# Designing a minibinder for a Rhodovibrio phosphatase

The target is a TIGR01244 family phosphatase from Rhodovibrio.

Target sequence: MDARQITESFAVAGQLRPEDMQAAADAGYTTVINNRPDHEGGPEQPTAQDCAQAAEAAGLSYHYLPMTPDQLSPELVSSFQQALSESQGPVLAHCKSGPRSLVLWGLAQVCHQGRDIDTVLQEAHAQGFDLSHLKPLFQAFQQQTAAG

Starting binder: QEEERRRRRRRRRRLEILIRAARLFLYIVLYIEENGINTPLARRIIKIMEDAMEEALRRVEERAR

Co-folded model of the target and the binder:
């Protein structure tokens, strides 16, 4: 399992498999968030159901919150924030390769935690994820959430 | 009171259109990243869309005044 830590309490990864769930628990994560729609990568992609069963067996909380760019919405960001708020420890989120989960996390930080956009983008950049081009996307969601 | 409700609906509609544009932008950025596309054209497309979104946001803010 190749997780990239973003903060002390949040990390992202690419696709997780059922056998990764015990390793995540052993590393100290308490919660897994799956942001990859089932079947997106075809029959070799593990299903959310199989991953959820393995996560529960390892003592992890598991949330299936699938996202493709056309599914991104203020409601999805709010659901992601709810999963973060319910977690009793560090959170590991995954999609195909990590960036979708990171975008959702960043939007939750900005829209629901009131964090500064540039600061959140810098935290991602410090860990190798250049999301600087997405600043106006973050601003749009911030304004939509405030209008809401 | 009626005028204020109309203004709020127009702002919400403009923001909804902006969110749709943001989804397209995100799709393109993620496609370029996932496929390792690092050409001058790809960078220019991202910059054009980034600038267009910045301008659209500025216009939404101006109309709120």

All structures and binding outcomes described here are computed predictions, plausible but unmeasured.

## The binder's two helical faces

The first variant changes the binder by L15->I + E16->D + I19->P + L26->D. In the starting design, the initial reference, L15 and I19 lie along the target helix bearing Q144, which E16 just grazes, and L26 nestles among target P69, V103, L134 and L137. The variant ranks far worse. It has no reliable bound structure, plausibly because proline disrupts the first helix and aspartate puts a charge among nonpolar groups.

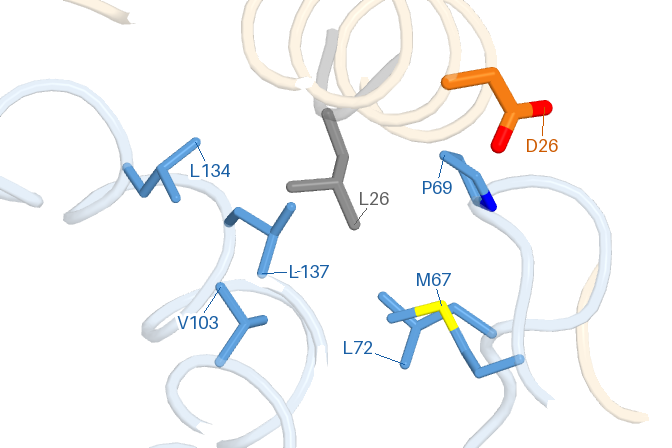
L26->D, overlaid on the reference pose near target P69, V103, L134 and L137, with the old side chain gray, the new orange and target residues blue. Only one of the repeated predictions is pictured each time, with dashes for its possible hydrogen bonds; the text counts only contacts that most of the models share.

F25->I + L30->Y + E34->D + E54->A comes next. Binder F25 rests on target H133 and L134, L30 on R100 and E54 on P136, while E34 brushes target K96 and S97. This too ranks far worse. Its placement is uncertain, so contacts cannot explain the loss.

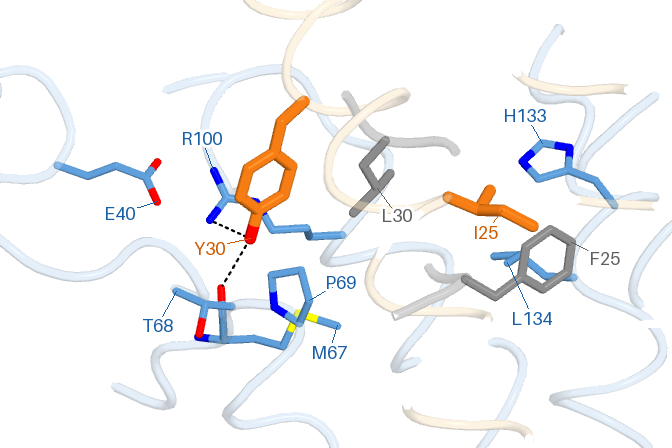
L30->Y and F25->I near target P69, R100, H133 and L134.

L18->E + V29->P + E50->Y + E54->D spans both helices. Binder L18 meets target A140, V29 meets L134, both glutamates touch target P136, and E50 hydrogen-bonds to target H133. The result ranks far worse. No dependable complex emerges; proline, lacking the backbone NH that a helix uses, is one suspect.

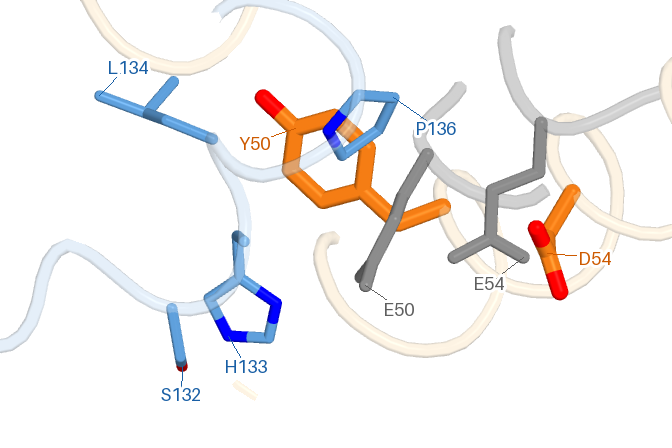
E50->Y and E54->D, overlaid on the reference pose beside target H133 and P136.

Y27->E + L30->A + E50->D + L57->I alters binder residues touching, respectively, target P69, R100, H133 and the patch of P136, Q139 and A140. It ranks far worse than the reference. Its position on the target is unresolved, though trimming Y27 and L30 may remove useful nonpolar surface.

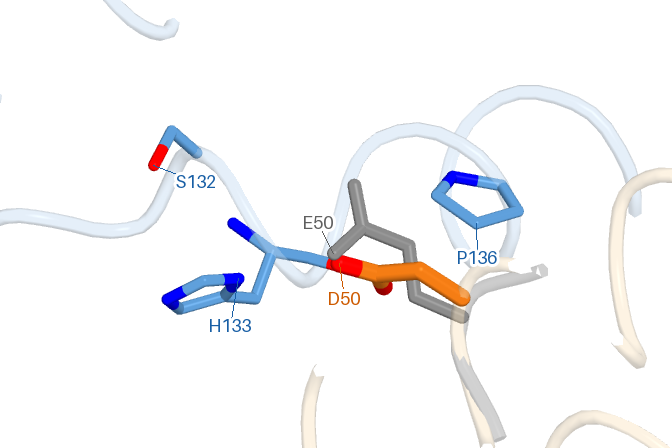
E50->D, overlaid on the reference pose near target S132, H133 and P136.

F25->Y + E34->D adds a hydroxyl to the ring lying against target H133 and L134, and shortens the acid that skims target K96 and S97. The pair ranks far worse. With no trustworthy pose the cause stays open: the hydroxyl may be costly to bury, or aspartate may weaken the helix.

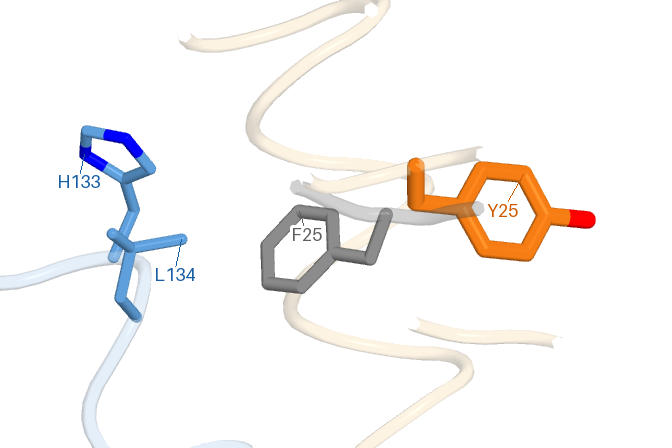
F25->Y beside target H133 and L134.

## Around target H133, P136 and L137

In L18->Q + A22->H + L26->F + E50->R, the original residues contact target A140, L137, the hollow around V103, and H133, in that order. This combination ranks far worse. Binder H22 reaches target P136, F26 extends to target M67 and L72 but leaves L137, and R50 bonds to the backbone of target S132. Meanwhile Q18 scarcely meets the target, and binder R23 loses its hydrogen bond to the backbone of target L72. The bulkier side chains may displace their neighbours.

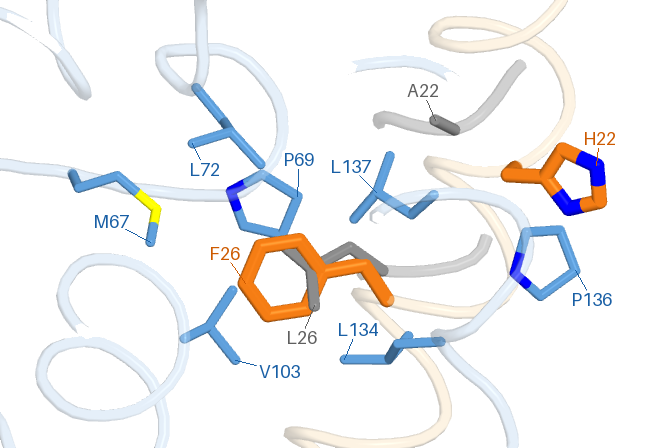
L26->F and A22->H among target M67, P69, L72, P136 and L137.

A22->L + E50->S replaces the methyl group against target L137 and the acid bonded to the side chain of target H133. The variant ranks better and becomes the reference. Binder L22 covers target P136 as well as L137, S50 hydrogen-bonds to the backbone of target H133, and binder E54 gains a bond to target Q139. Leucine probably fills spare nonpolar space, while serine offers a hydrogen bond without burying a charge, but their contributions cannot be separated.

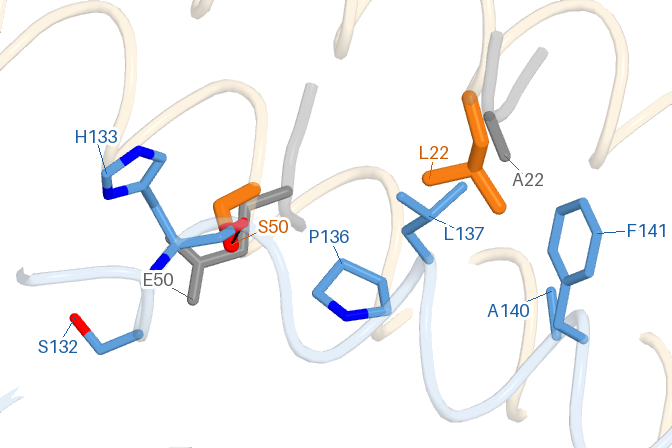
E50->S and A22->L near target H133, P136 and L137.

With both carried forward, the next variant is L22->N + R23->P + F25->Y + L30->F. Binder L22 covers target P136 and L137, R23 bonds to the target L72 backbone, F25 meets target H133 and L134, and L30 meets target R100. It ranks far worse. N22 loses steady contact and P23 lacks the backbone bond, although Y25 bonds to target H133 and F30 spreads from target M67 to V103. Those gains probably cannot offset a distorted helix and lost central packing.

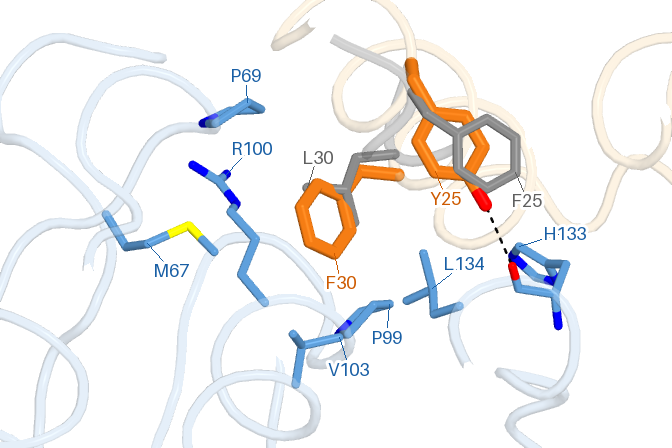
L30->F and F25->Y with target M67, P99, R100, H133 and L134.

I19->R + V29->N puts polar groups where isoleucine touches target A140 and Q144 and valine touches target L134. The ranking is far worse. Binder N29 stays against L134, but R19 keeps only Q144, and binder L15 slips off target A140 and Q144. Groups that prefer water seem poorly suited to one or both sites.

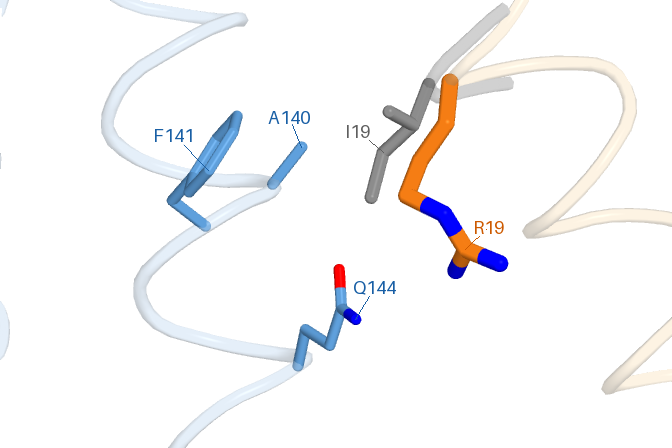
I19->R beside target A140, F141 and Q144.

## The flanking loops and the target's Q143 helix

R23->H + Y27->R + E33->R + L57->Q changes two binder residues on target P69, one grazing P99, and one against Q139, A140 and Q143. The variant ranks far worse. Polar links do form: H23 to the backbone of target D70 and L72, R27 to the charge of D70, R33 to the backbone of target D130, and Q57 to target Q143. They may gain little in competition with water, while binder L15 loses contact with target A140 and Q143.

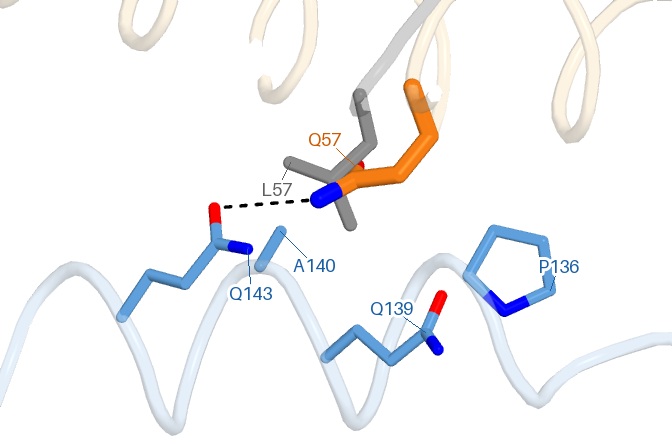
L57->Q near target P136, Q139, A140 and Q143.

Four leucines change in L15->D + L22->K + L30->F + L57->Q. Binder L15 and L57 share target A140 and Q143, L22 covers target P136 and L137, and L30 leans on target R100. This set ranks far worse. No binding mode is predicted with confidence, plausibly because so much of the nonpolar face becomes polar or charged.

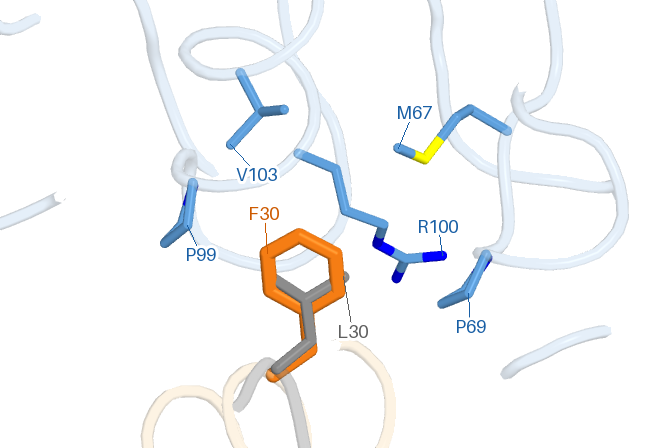
L30->F among target M67, P69, P99, R100 and V103.

L15->A + Y27->E + E33->D + S50->Y replaces residues that respectively lie along the target's Q143 helix, rest on its P69, brush P99 and bond to the H133 backbone. Against the reference it ranks far worse. Binder E27 and D33 keep similar contacts, but A15 has no lasting partner, and Y50 touches target H133 and P136 without the backbone bond. Losing the leucine's reach or the serine's bond could account for the drop.

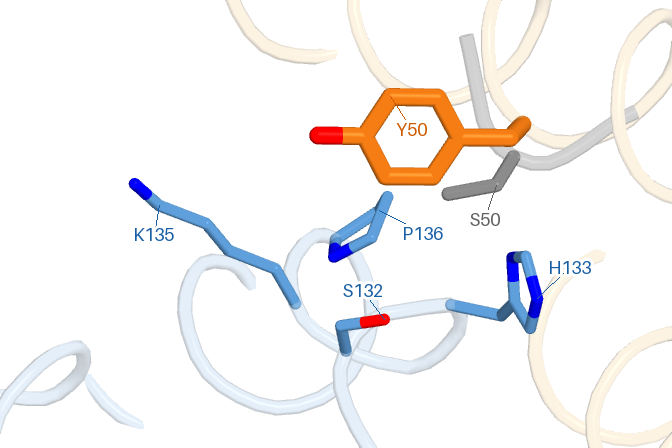
S50->Y beside target S132, H133, K135 and P136.

## The hollow between target P69 and L137

L26->M + E61->H exchanges the leucine against target P69, L134 and L137, and the glutamate hydrogen-bonded to target Q143. The pair ranks worse. Binder M26 reaches target M67 and L72 but leaves P69, and H61 touches Q143 without bonding to it; binder R11 also loses its bond there. Methionine's flexibility or the missing hydrogen bonds may be responsible.

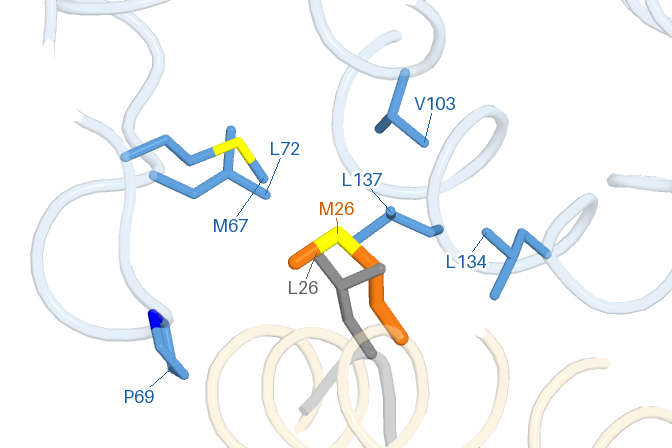
L26->M among target M67, P69, L72, L134 and L137.

In L15->E + L26->F + E33->K + E61->Y, the original L15 and E61 both meet target Q143, L26 occupies the hollow, and E33 skims target P99. This variant ranks far worse. Binder F26 contacts more of the hollow, K33 bonds to the target D130 backbone and Y61 lies on Q143, but E15 disengages and binder I19 leaves target A140. Wider contact in the hollow apparently does not compensate for loosening along that target helix.

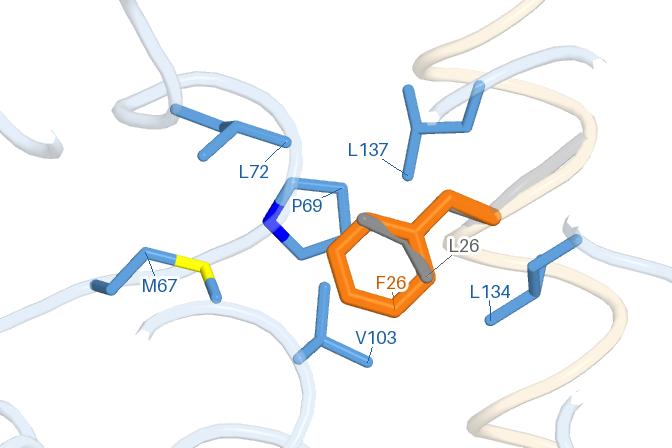
L26->F with target M67, P69, L72, V103, L134 and L137.

L22->Y + L26->V + S50->Q + E54->D alters the two leucines sharing target L137, along with the hydrogen-bond partners of target H133 and Q139. It ranks far worse. Binder Y22 finds no stable contact and V26 retains only L137, while Q50 bonds to the H133 side chain and D54 shifts to target P136. Tyrosine may be too large for its site and valine too short for the hollow.

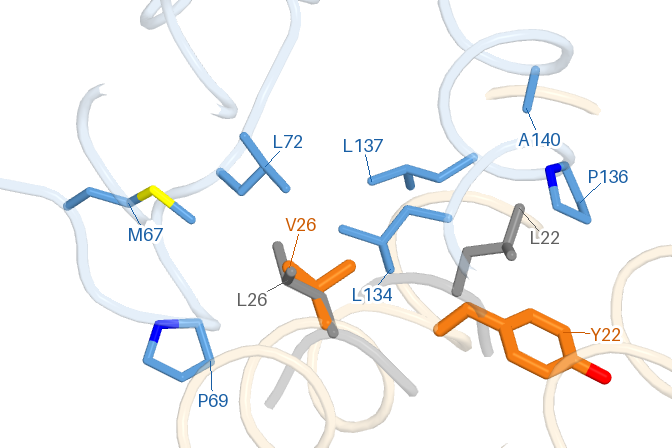
L26->V and L22->Y near target P69, L134, P136 and L137.

## The target's L72 loop and its surroundings

In A21->D + R23->K + E33->M + E54->G, the original A21 has no steady target partner, R23 touches target P69 and bonds to the L72 backbone, E33 grazes target P99, and E54 bonds to target Q139. The variant ranks better, and all four mutations enter the reference. Binder M33 settles against target P99, F129 and L131, and K23 keeps the backbone bond while also lying against L72. D21 still has no steady partner, and G54 only brushes target P136. Methionine's new nonpolar patch is an attractive explanation, though no variant isolates it.

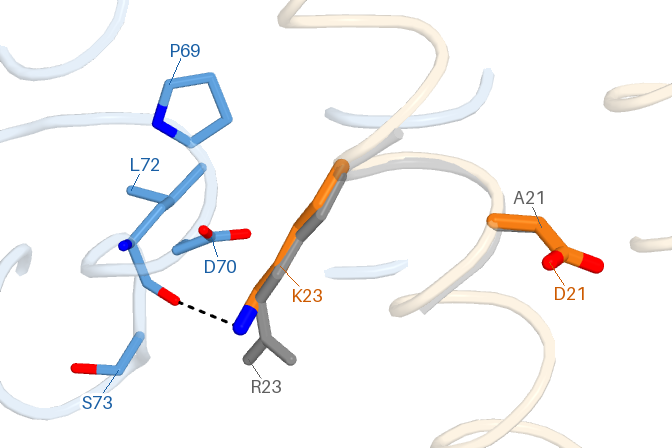
R23->K and A21->D, shown with target P69, D70, L72 and S73.

L26->I + E61->A changes the leucine now touching target P69, V103, L134 and L137, and a glutamate that hardly reaches target Q143. The result ranks far worse. Binder I26 keeps only P69 and L137, and A61 remains marginal. Binder L22 leaves target P136, and K23 trades its backbone bond for a salt bridge to target D70. As with valine, branching next to the backbone probably fits the hollow poorly.

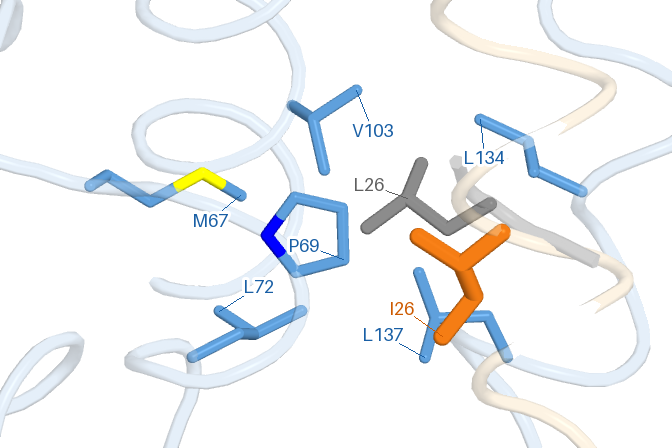
L26->I among target P69, V103, L134 and L137.

K23->R + M53->F + E61->R + R63->K involves the lysine on target P69 and L72, the methionine on P136, the glutamate near Q143, and an arginine without a regular target contact. It ranks about the same, so the reference stays. Binder R23 preserves the backbone bond, F53 still covers P136, R61 rests on Q143, and K63 remains unengaged. Much of the interface persists, which may explain the tie, although binder L26 loses target V103 and M33 loses target F129.

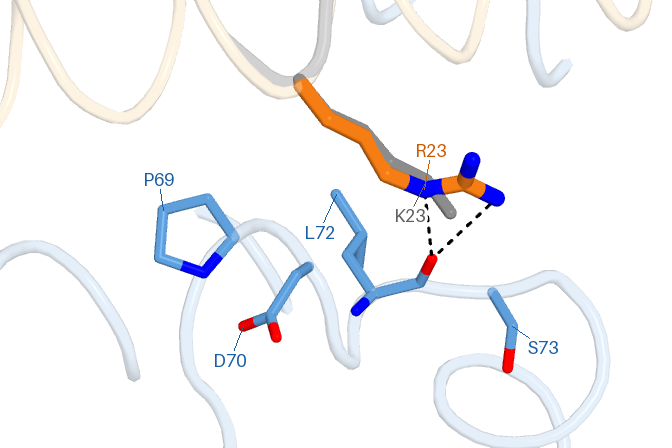
K23->R beside target P69, D70, L72 and S73.

## The interface as a whole

The best design overall carries A21->D + A22->L + R23->K + E33->M + E50->S + E54->G. It ranks better than the start, and its interface is predicted with confidence.

Final binder: QEEERRRRRRRRRRLEILIRDLKLFLYIVLYIMENGINTPLARRIIKIMSDAMGEALRRVEERAR

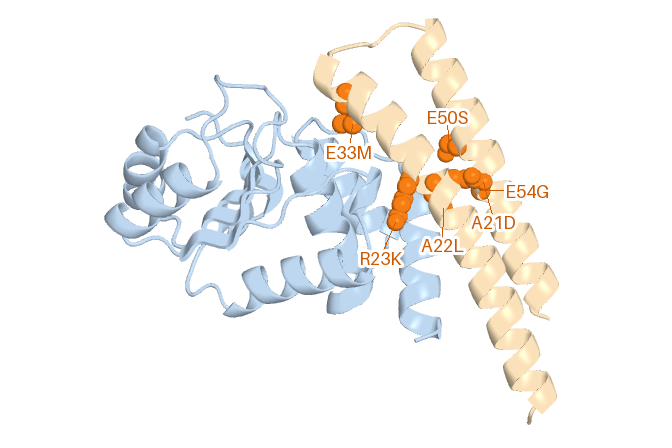
The final complex, with the target pale blue, the binder pale orange and side chains that differ from the start as orange spheres.

The predictions favor a continuous nonpolar stripe along the binder's first helix. L15 and I19 lie against target A140 and Q144, L22 covers target P136 and L137, and F25 and V29 meet target L134. Y27 and L30 rest on target P69, and M33 extends the stripe to target P99, F129 and L131. At the centre, leucine appears to suit position 26 best: every variant replacing it ranks worse or far worse, though each carries other mutations too. On the second helix, M53 and L57 add nonpolar cover from target P136 to A140, and phenylalanine seems acceptable at 53.

The favored polar contacts include two to the target backbone: serine at binder position 50 with H133, and lysine or arginine at 23 with L72. At the edges, binder R11 bonds to target Q143 and binder E34 pairs with target R100.

The predictions disfavor combinations that put proline in the first helix, bring charged or polar groups into the nonpolar stripe, or place valine or isoleucine at 26. Additional hydrogen bonds and salt bridges are not expected to rescue binding once that close nonpolar fit is lost.